Substitutions in a nanobody against a barstar domain

The target was a barstar (barnase inhibitor) domain-containing protein from a Flavobacteriales bacterium.

Target sequence: MDSITVMLDGTDVPNLRLFFKEIVKELQFPRYTNNIQTFEEQINDLSWLNGDKVRISISNAKNFLIEEDQQIRKTILGILLAAMENDQASSPILVIVSKD

Starting nanobody, numbered sequentially rather than by an antibody scheme: QVQLVESGGGVVQPGRSLRLSCAASGSTDDIIYMGWYRQAPGKQRELVASIIVATGRTNYADSVKGRFTISRDNSKNTMYLQMNSLKPEDTAVYYCYAYLTPTRGGEILLEDAYWGQGTQVTVSS

Computed backbone of the complex, before any changes:
Amino acid sequence: MDSITVMLDGTDVPNLRLFFKEIVKELQFPRYTNNIQTFEEQINDLSWLNGDKVRISISNAKNFLIEEDQQIRKTILGILLAAMENDQASSPILVIVSKD
Amino acid sequence: QVQLVESGGGVVQPGRSLRLSCAASGSTDDIIYMGWYRQAPGKQRELVASIIVATGRTNYADSVKGRFTISRDNSKNTMYLQMNSLKPEDTAVYYCYAYLTPTRGGEILLEDAYWGQGTQVTVSS
Repeated sequence: MDSITVMLDGTDVPNLRLFFKEIVKELQFPRYTNNIQTFEEQINDLSWLNGDKVRISISNAKNFLIEEDQQIRKTILGILLAAMENDQASSPILVIVSKD
Repeated sequence: QVQLVESGGGVVQPGRSLRLSCAASGSTDDIIYMGWYRQAPGKQRELVASIIVATGRTNYADSVKGRFTISRDNSKNTMYLQMNSLKPEDTAVYYCYAYLTPTRGGEILLEDAYWGQGTQVTVSS
């Protein structure tokens, strides 16, 4: 099994559009993703990754999704944490958030 | 910078119910994800149930599905675990935990979870 690392610099991902663009590209989401519901469904699936381990690293966290209201930012982070603890997903996820 | 205090544990017979409470204080508006872990003697901690605060979506371990229900009270910063049809295998220390969002004020790491001190649940005849 291989691993996939997604490196998100929060200064480059100030809104949902850019966040989805990077996640879809790096994790090869098979479905068009422009809303939170579709993102949540796919991040909890990951069957197309054939068991590869996923590491999502978010740096400069105070800038991450800064253009979105706080509820959206909380929702995305909560979905990522839930996906990390989801024991039914095909690929394990590790989420790391740092200042820099 | 939250404190989590569990309550509601005790000794009960198989088939009975208990309701655990986890009261949160401090920076509670920063809580994004909460849940319960349990640890039986000689075993690793295991997830029991969790909830995404913003959406209310819940997750359960297979061993408790249909018997346990996690919930939150909007107004009291209190999370509950309703445990029905208890079995001896549910005997464990139950820990409440929470993850916080990074804050604007320079503490921007998504830290390890905050944990309560635990409450004992013993199911025996």

Every structure and binding effect described here was computed, not measured.

1. Together, Y33R in CDR1 and I52Y in CDR2 were predicted to diminish binding sharply. In the starting design, the first baseline, Tyr33 lay against target Leu81, Ala82 and Glu85 and hydrogen-bonded to Glu85, while Ile52 covered target Gly78, Ile79 and Ala82. The variant could not be placed reliably. Losing the ring at 33 or crowding the helix at 52 could each have been responsible.

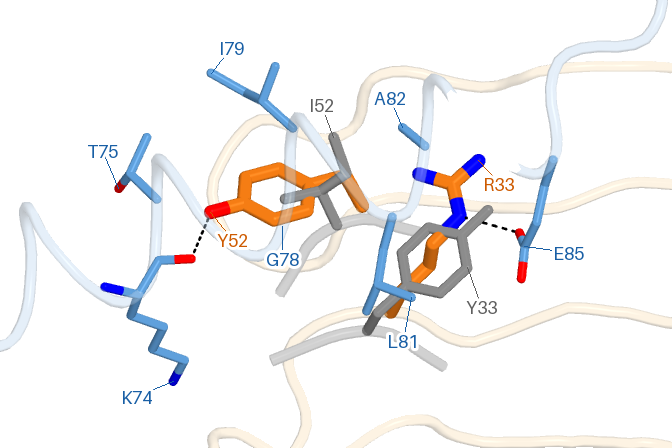
Y33R and I52Y near target Gly78, Ala82 and Glu85, with old side chains gray, new ones orange and target residues blue. Here and below, any dashes link polar atoms that lie close in one sampled model; the description keeps to bonds found in a majority of the models.

2. With A54E in CDR2 and I108L in CDR3, the nanobody was more likely to bind, by the model. Ala54 had reached only target Thr75, whereas Glu54 also met Gln71 and Lys74, a polar patch suited to a longer, acidic side chain. Binder residue 108 merely grazed target Val97 before and after. Neither substitution was tested alone, and both entered the baseline.

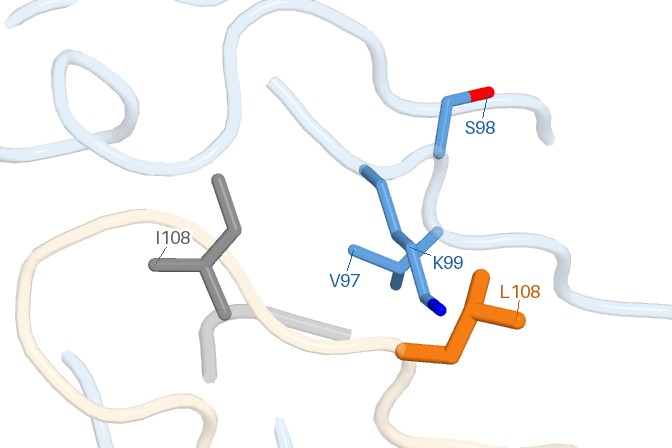
I108L near target Val97, Ser98 and Lys99, with the old binder overlaid on the new pose.

3. D29F in CDR1 was predicted to boost binding and was carried forward. Asp29 had made a backbone hydrogen bond to target Lys74, but Phe29 held no lasting contact. Instead, binder Asp30 formed a salt bridge with Lys74 and binder Leu110 reached target Leu77, while Tyr33 lost its hydrogen bond and Glu54 its Lys74 contact. The benefit was probably indirect, through a rearranged loop.

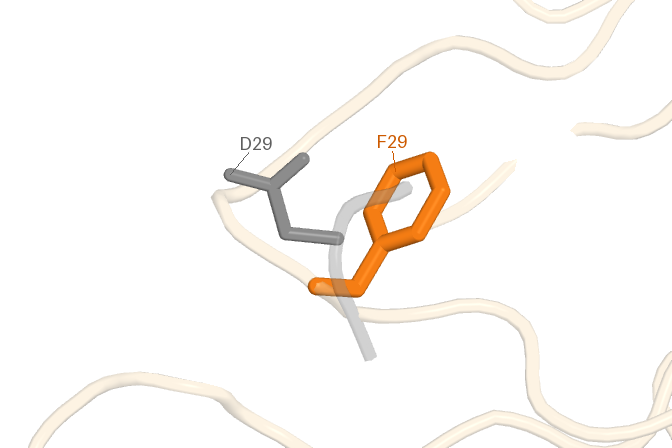
D29F, with the old binder overlaid on the new pose and no target residue close enough to draw.

4. Pairing I52L with Y99L in CDR3 was expected to hurt badly, and the baseline stood. Binder Tyr99 had rested on target Leu81 and hydrogen-bonded to Glu85, a bond that a leucine side chain cannot make. Leucine also branches differently from isoleucine and may have fitted poorly over target Gly78. No dependable pose emerged to separate these explanations.

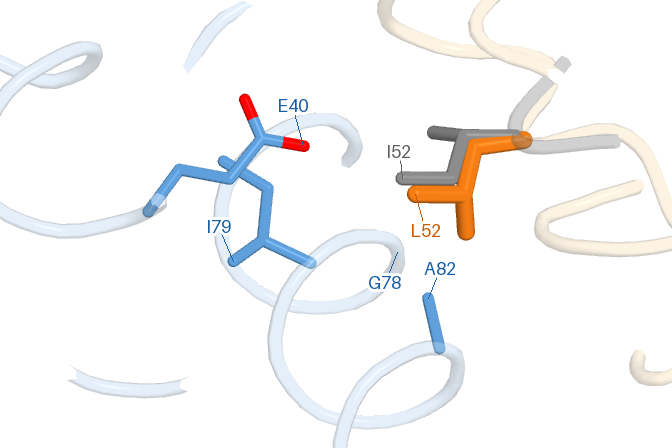
I52L near target Gly78, Ile79 and Ala82, with the variant overlaid on the earlier pose.

5. I52V with Y97Q in CDR3 left predicted binding about the same, so neither was kept. The smaller Val52 retained target Gly78 and Ile79 but lost Ala82, and Gln97, like Tyr97, only brushed target Glu85. Among other adjustments, the backbone of binder Leu47 gained a hydrogen bond to target Asp87. Valine shares isoleucine's branching next to the backbone, which may explain why it was tolerated.

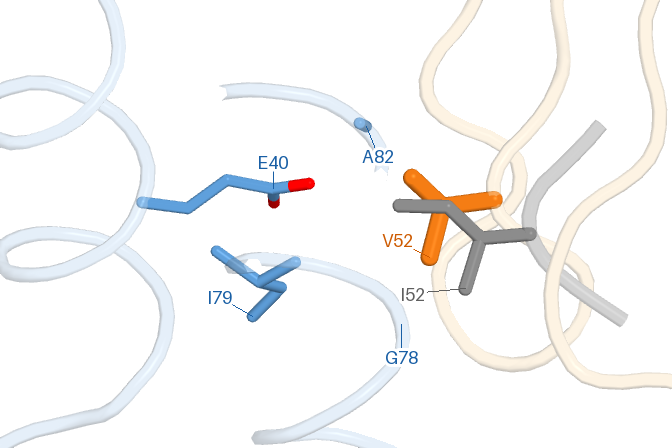
I52V beside target Gly78, Ile79 and Ala82.

6. The CDR3 substitutions L109E and L110R made the nanobody far less likely to bind, by the model, and were dropped. Leu109 had lain against target Ser98 and Lys99, and Leu110 against Leu77, Leu81 and Val97. The pose moved, leaving Glu109 just grazing target Val95 and Ile96 and Arg110 without a stable partner. The Asp30 salt bridge also broke. Charged side chains probably suited this largely nonpolar patch poorly.

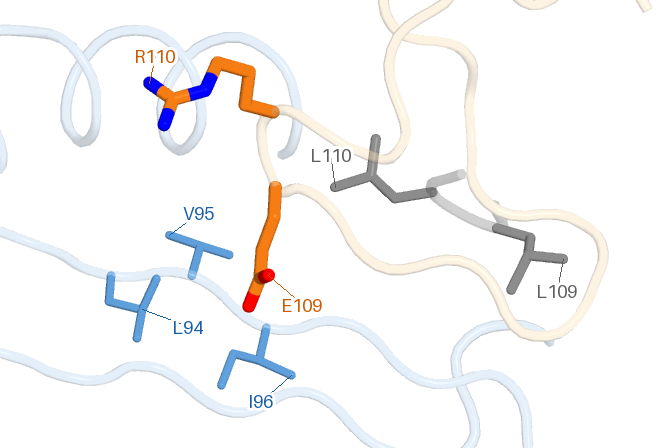
L109E and L110R near target Leu94, Val95 and Ile96, with the old binder overlaid on the new pose.

7. E107Y in CDR3 was expected to hurt and was not adopted. Glu107 had sat against target Lys62 and Lys99, whereas Tyr107 found no consistent contact, and binder Asp30 lost its salt bridge to target Lys74. An acid plausibly complemented the two lysines better than a neutral ring did.

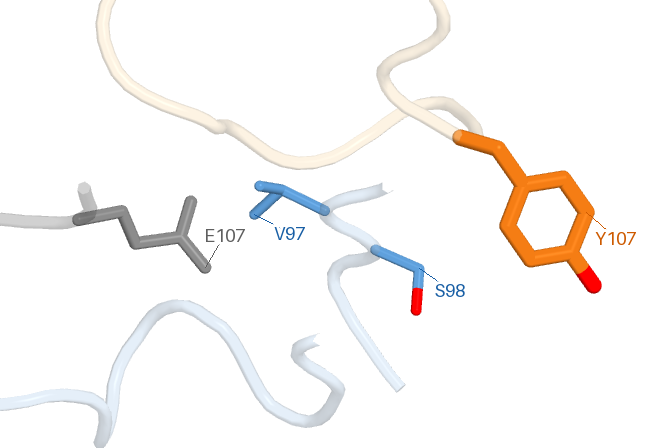
E107Y near target Val97 and Ser98, with the old binder overlaid on the new pose.

8. A steep fall in binding was predicted for I32M in CDR1, so the baseline stayed. Ile32 had nestled among target Lys74, Leu77 and Leu81, and with methionine the model found no trustworthy pose. Both residues are hydrophobic, which suggested that the site depended on isoleucine's compact, branched shape.

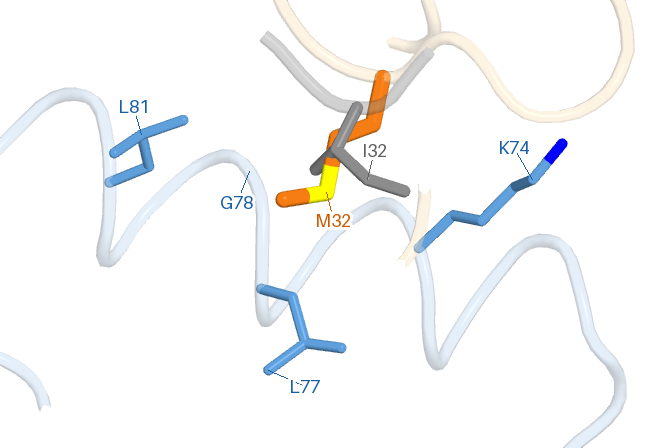
I32M beside target Lys74, Leu77, Gly78 and Leu81.

9. G105Y and L108F, both in CDR3, were expected neither to help nor to hurt, and were set aside. Binder residue 105 made no lasting contact as glycine or tyrosine. Leu108 by now rested on target Arg73 and Leu77, and Phe108 added Lys74. However, binder Glu107 lost target Lys62 and binder Leu110 lost Leu77, perhaps offsetting the ring's wider reach.

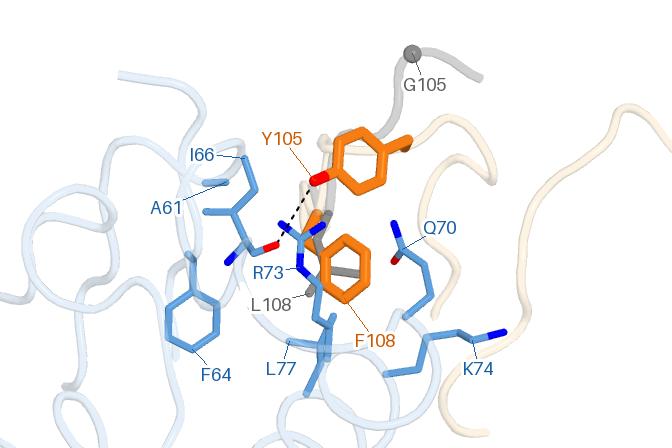
G105Y and L108F, shown with target Arg73, Lys74 and Leu77.

10. L108A was predicted to diminish binding greatly and was discarded. Ala108 gave up leucine's contacts with target Arg73 and Leu77 and only skimmed Val97. The nanobody shifted, losing the Asp30 salt bridge and the contact between binder Leu110 and target Leu77. Hydrophobic bulk at 108 apparently helped hold CDR3 in place.

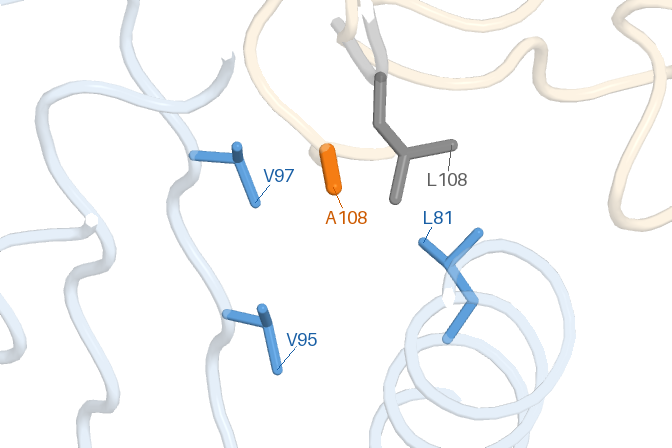
L108A near target Leu81, Val95 and Val97, with the old binder overlaid on the new pose.

11. Combining L108I with L109F left the nanobody about as likely to bind, by the model, and the baseline was retained. Ile108 kept target Arg73 and Leu77 and added Gln70, while Phe109 kept target Lys99 but lost Ser98. Binder Glu54 traded target Gln71 for a salt bridge with Lys74. Both substituted positions seemed to accept other sizeable hydrophobic residues.

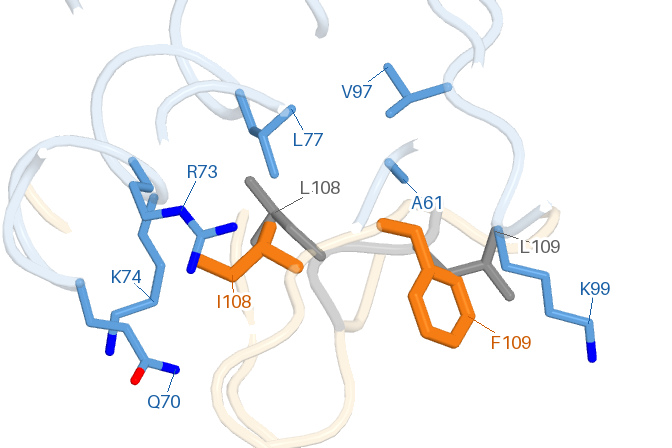
L108I and L109F beside target Gln70, Arg73, Leu77 and Lys99.

12. Y33S together with L108F was expected to hurt severely, and neither was kept. Tyr33 had spanned target Leu81, Ala82 and Glu85, but Ser33 scarcely reached Leu81. Phe108 added target Phe64 and Val97 in a displaced pose, and binder Tyr37 lost its hydrogen bond to Glu85. Since Phe108 had been tolerated in trial 9, the missing ring at 33 was the likelier cause.

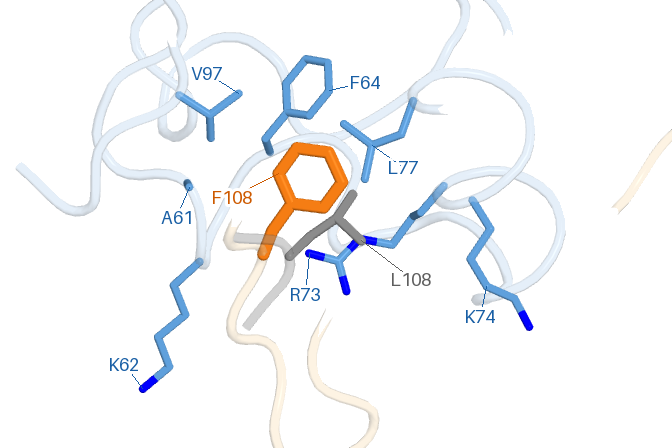
L108F among target Phe64, Arg73, Leu77 and Val97.

13. Y97S and R104S, both in CDR3, were predicted to boost binding, and the pair joined the baseline. Tyr97 had only brushed target Glu85, and Arg104 and both new serines had no persistent contact. The backbone of binder Leu47 gained a hydrogen bond to target Asp87, as in trial 5. Removing Tyr97 may have let the framework approach, but that bond had brought no net gain earlier, so the contacts did not fully explain the result.

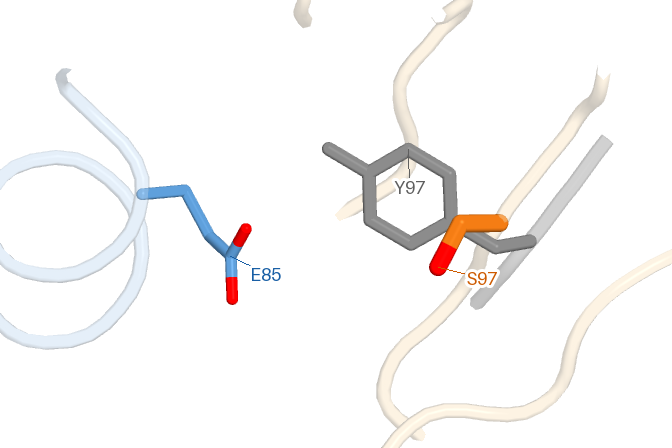
Y97S near target Glu85.

14. By the model, a nanobody carrying I32A and E54Q was much less likely to bind, and the baseline held. Alanine removed most of the side chain that met target Lys74, Leu77 and Leu81. Glutamine removed the binder's charge beside target Gln71, Lys74 and Thr75. No reliable pose remained, and although trial 8 made position 32 the stronger suspect, either substitution could have contributed.

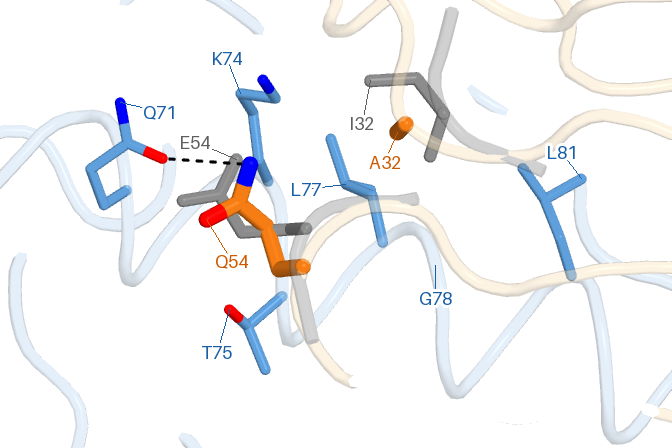
I32A and E54Q beside target Gln71, Lys74, Thr75, Leu77 and Leu81.

15. I32F was predicted to diminish binding drastically and was rejected. Isoleucine's fit against target Lys74, Leu77 and Leu81 gave way to a complex the model could not settle. Taken with the methionine and alanine variants, this suggested a site that required a particular shape, for which extra hydrophobic surface was no replacement.

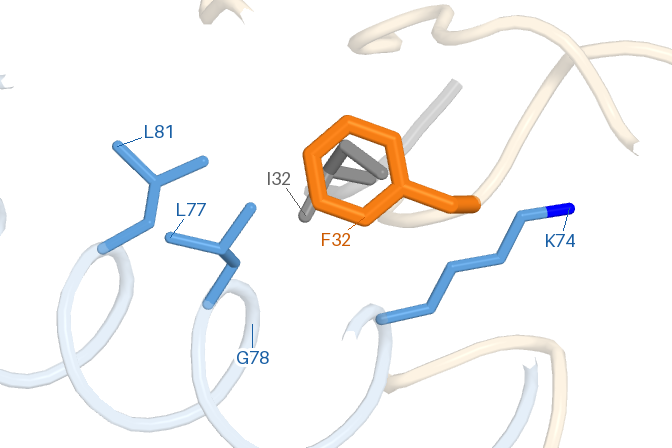
I32F beside target Lys74, Leu77, Gly78 and Leu81.

16. The pair E54L and Y99R was expected to hurt heavily, leaving the baseline unchanged. Tyr99 had covered target Leu81, Met84 and Glu85 while hydrogen-bonding to Glu85. Arginine could in principle pair with that acid, but lacks the ring that lay on the nonpolar residues. Leu54 meanwhile replaced an acid beside target Lys74. With no credible pose, the two effects could not be disentangled.

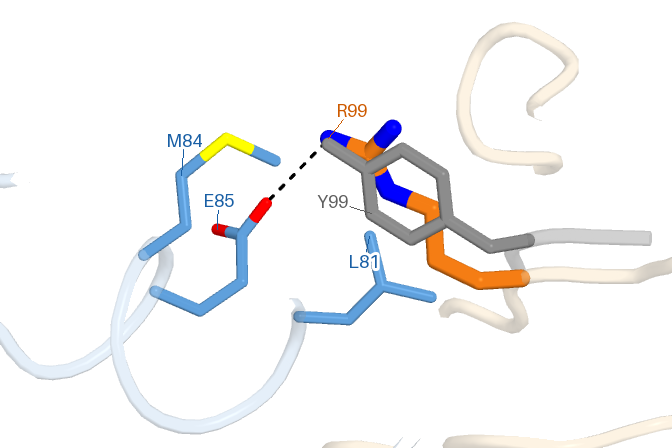
Y99R near target Leu81, Met84 and Glu85.

17. For Y99L with L108M, the model predicted greatly diminished binding, and both were dropped. Leu99 lacked tyrosine's ring and its hydroxyl for target Glu85, while flexible Met108 replaced a leucine resting on target Arg73. The pose became uncertain, as in every variant that replaced Tyr99, although that position was never changed alone.

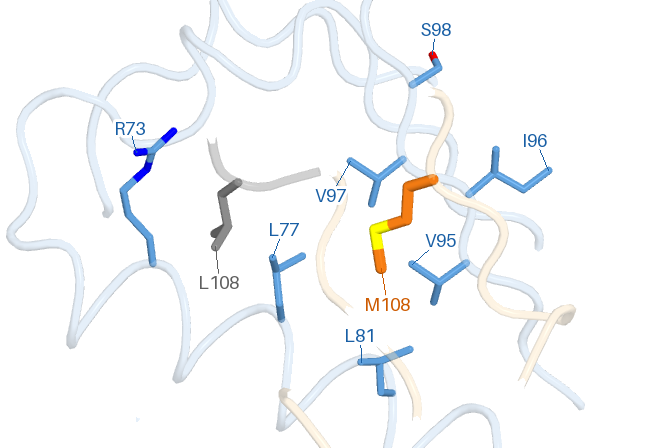
L108M near target Arg73, Leu77 and Val97, with the variant overlaid on the earlier pose.

The best design was the baseline from trial 13, carrying D29F, A54E, Y97S, R104S and I108L. It had a confidently modelled interface and was predicted to bind far better than the starting nanobody.

Final sequence: QVQLVESGGGVVQPGRSLRLSCAASGSTFDIIYMGWYRQAPGKQRELVASIIVETGRTNYADSVKGRFTISRDNSKNTMYLQMNSLKPEDTAVYYCSAYLTPTSGGELLLEDAYWGQGTQVTVSS

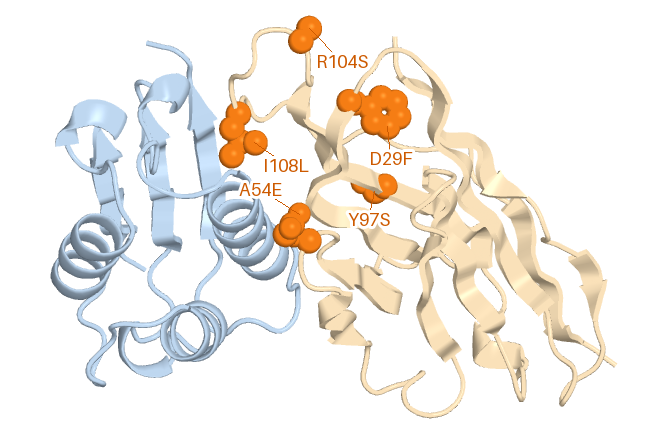
The final complex, with the target pale blue, the binder pale orange and side chains that differ from the start as orange spheres.

The predictions favored a close, mostly nonpolar fit along the target surface from Lys74 to Glu85. On the binder, that meant isoleucine at 32, isoleucine or valine at 52 over target Gly78, and tyrosines at 33 and 99 against target Leu81 and Glu85. In CDR3, they favored sizeable hydrophobic residues at 108 and 109, with Leu110 on target Leu81 and Val97.

Around this core, the preferred design set acidic residues Asp30, Glu54 and Glu107 beside target lysines, and Arg57 against target Glu40. Framework residues Tyr37 and Leu47 added hydrogen bonds to target Glu85 and Asp87. Gains also came with substitutions that made no lasting contact, namely Phe29 and the Ser97 and Ser104 pair.

The predictions argued most directly against reshaping Ile32, shrinking Leu108 to alanine or replacing Glu107 with tyrosine. Paired substitutions also cautioned against losing Tyr33 or Tyr99, placing leucine or tyrosine at 52, and charging positions 109 and 110 together.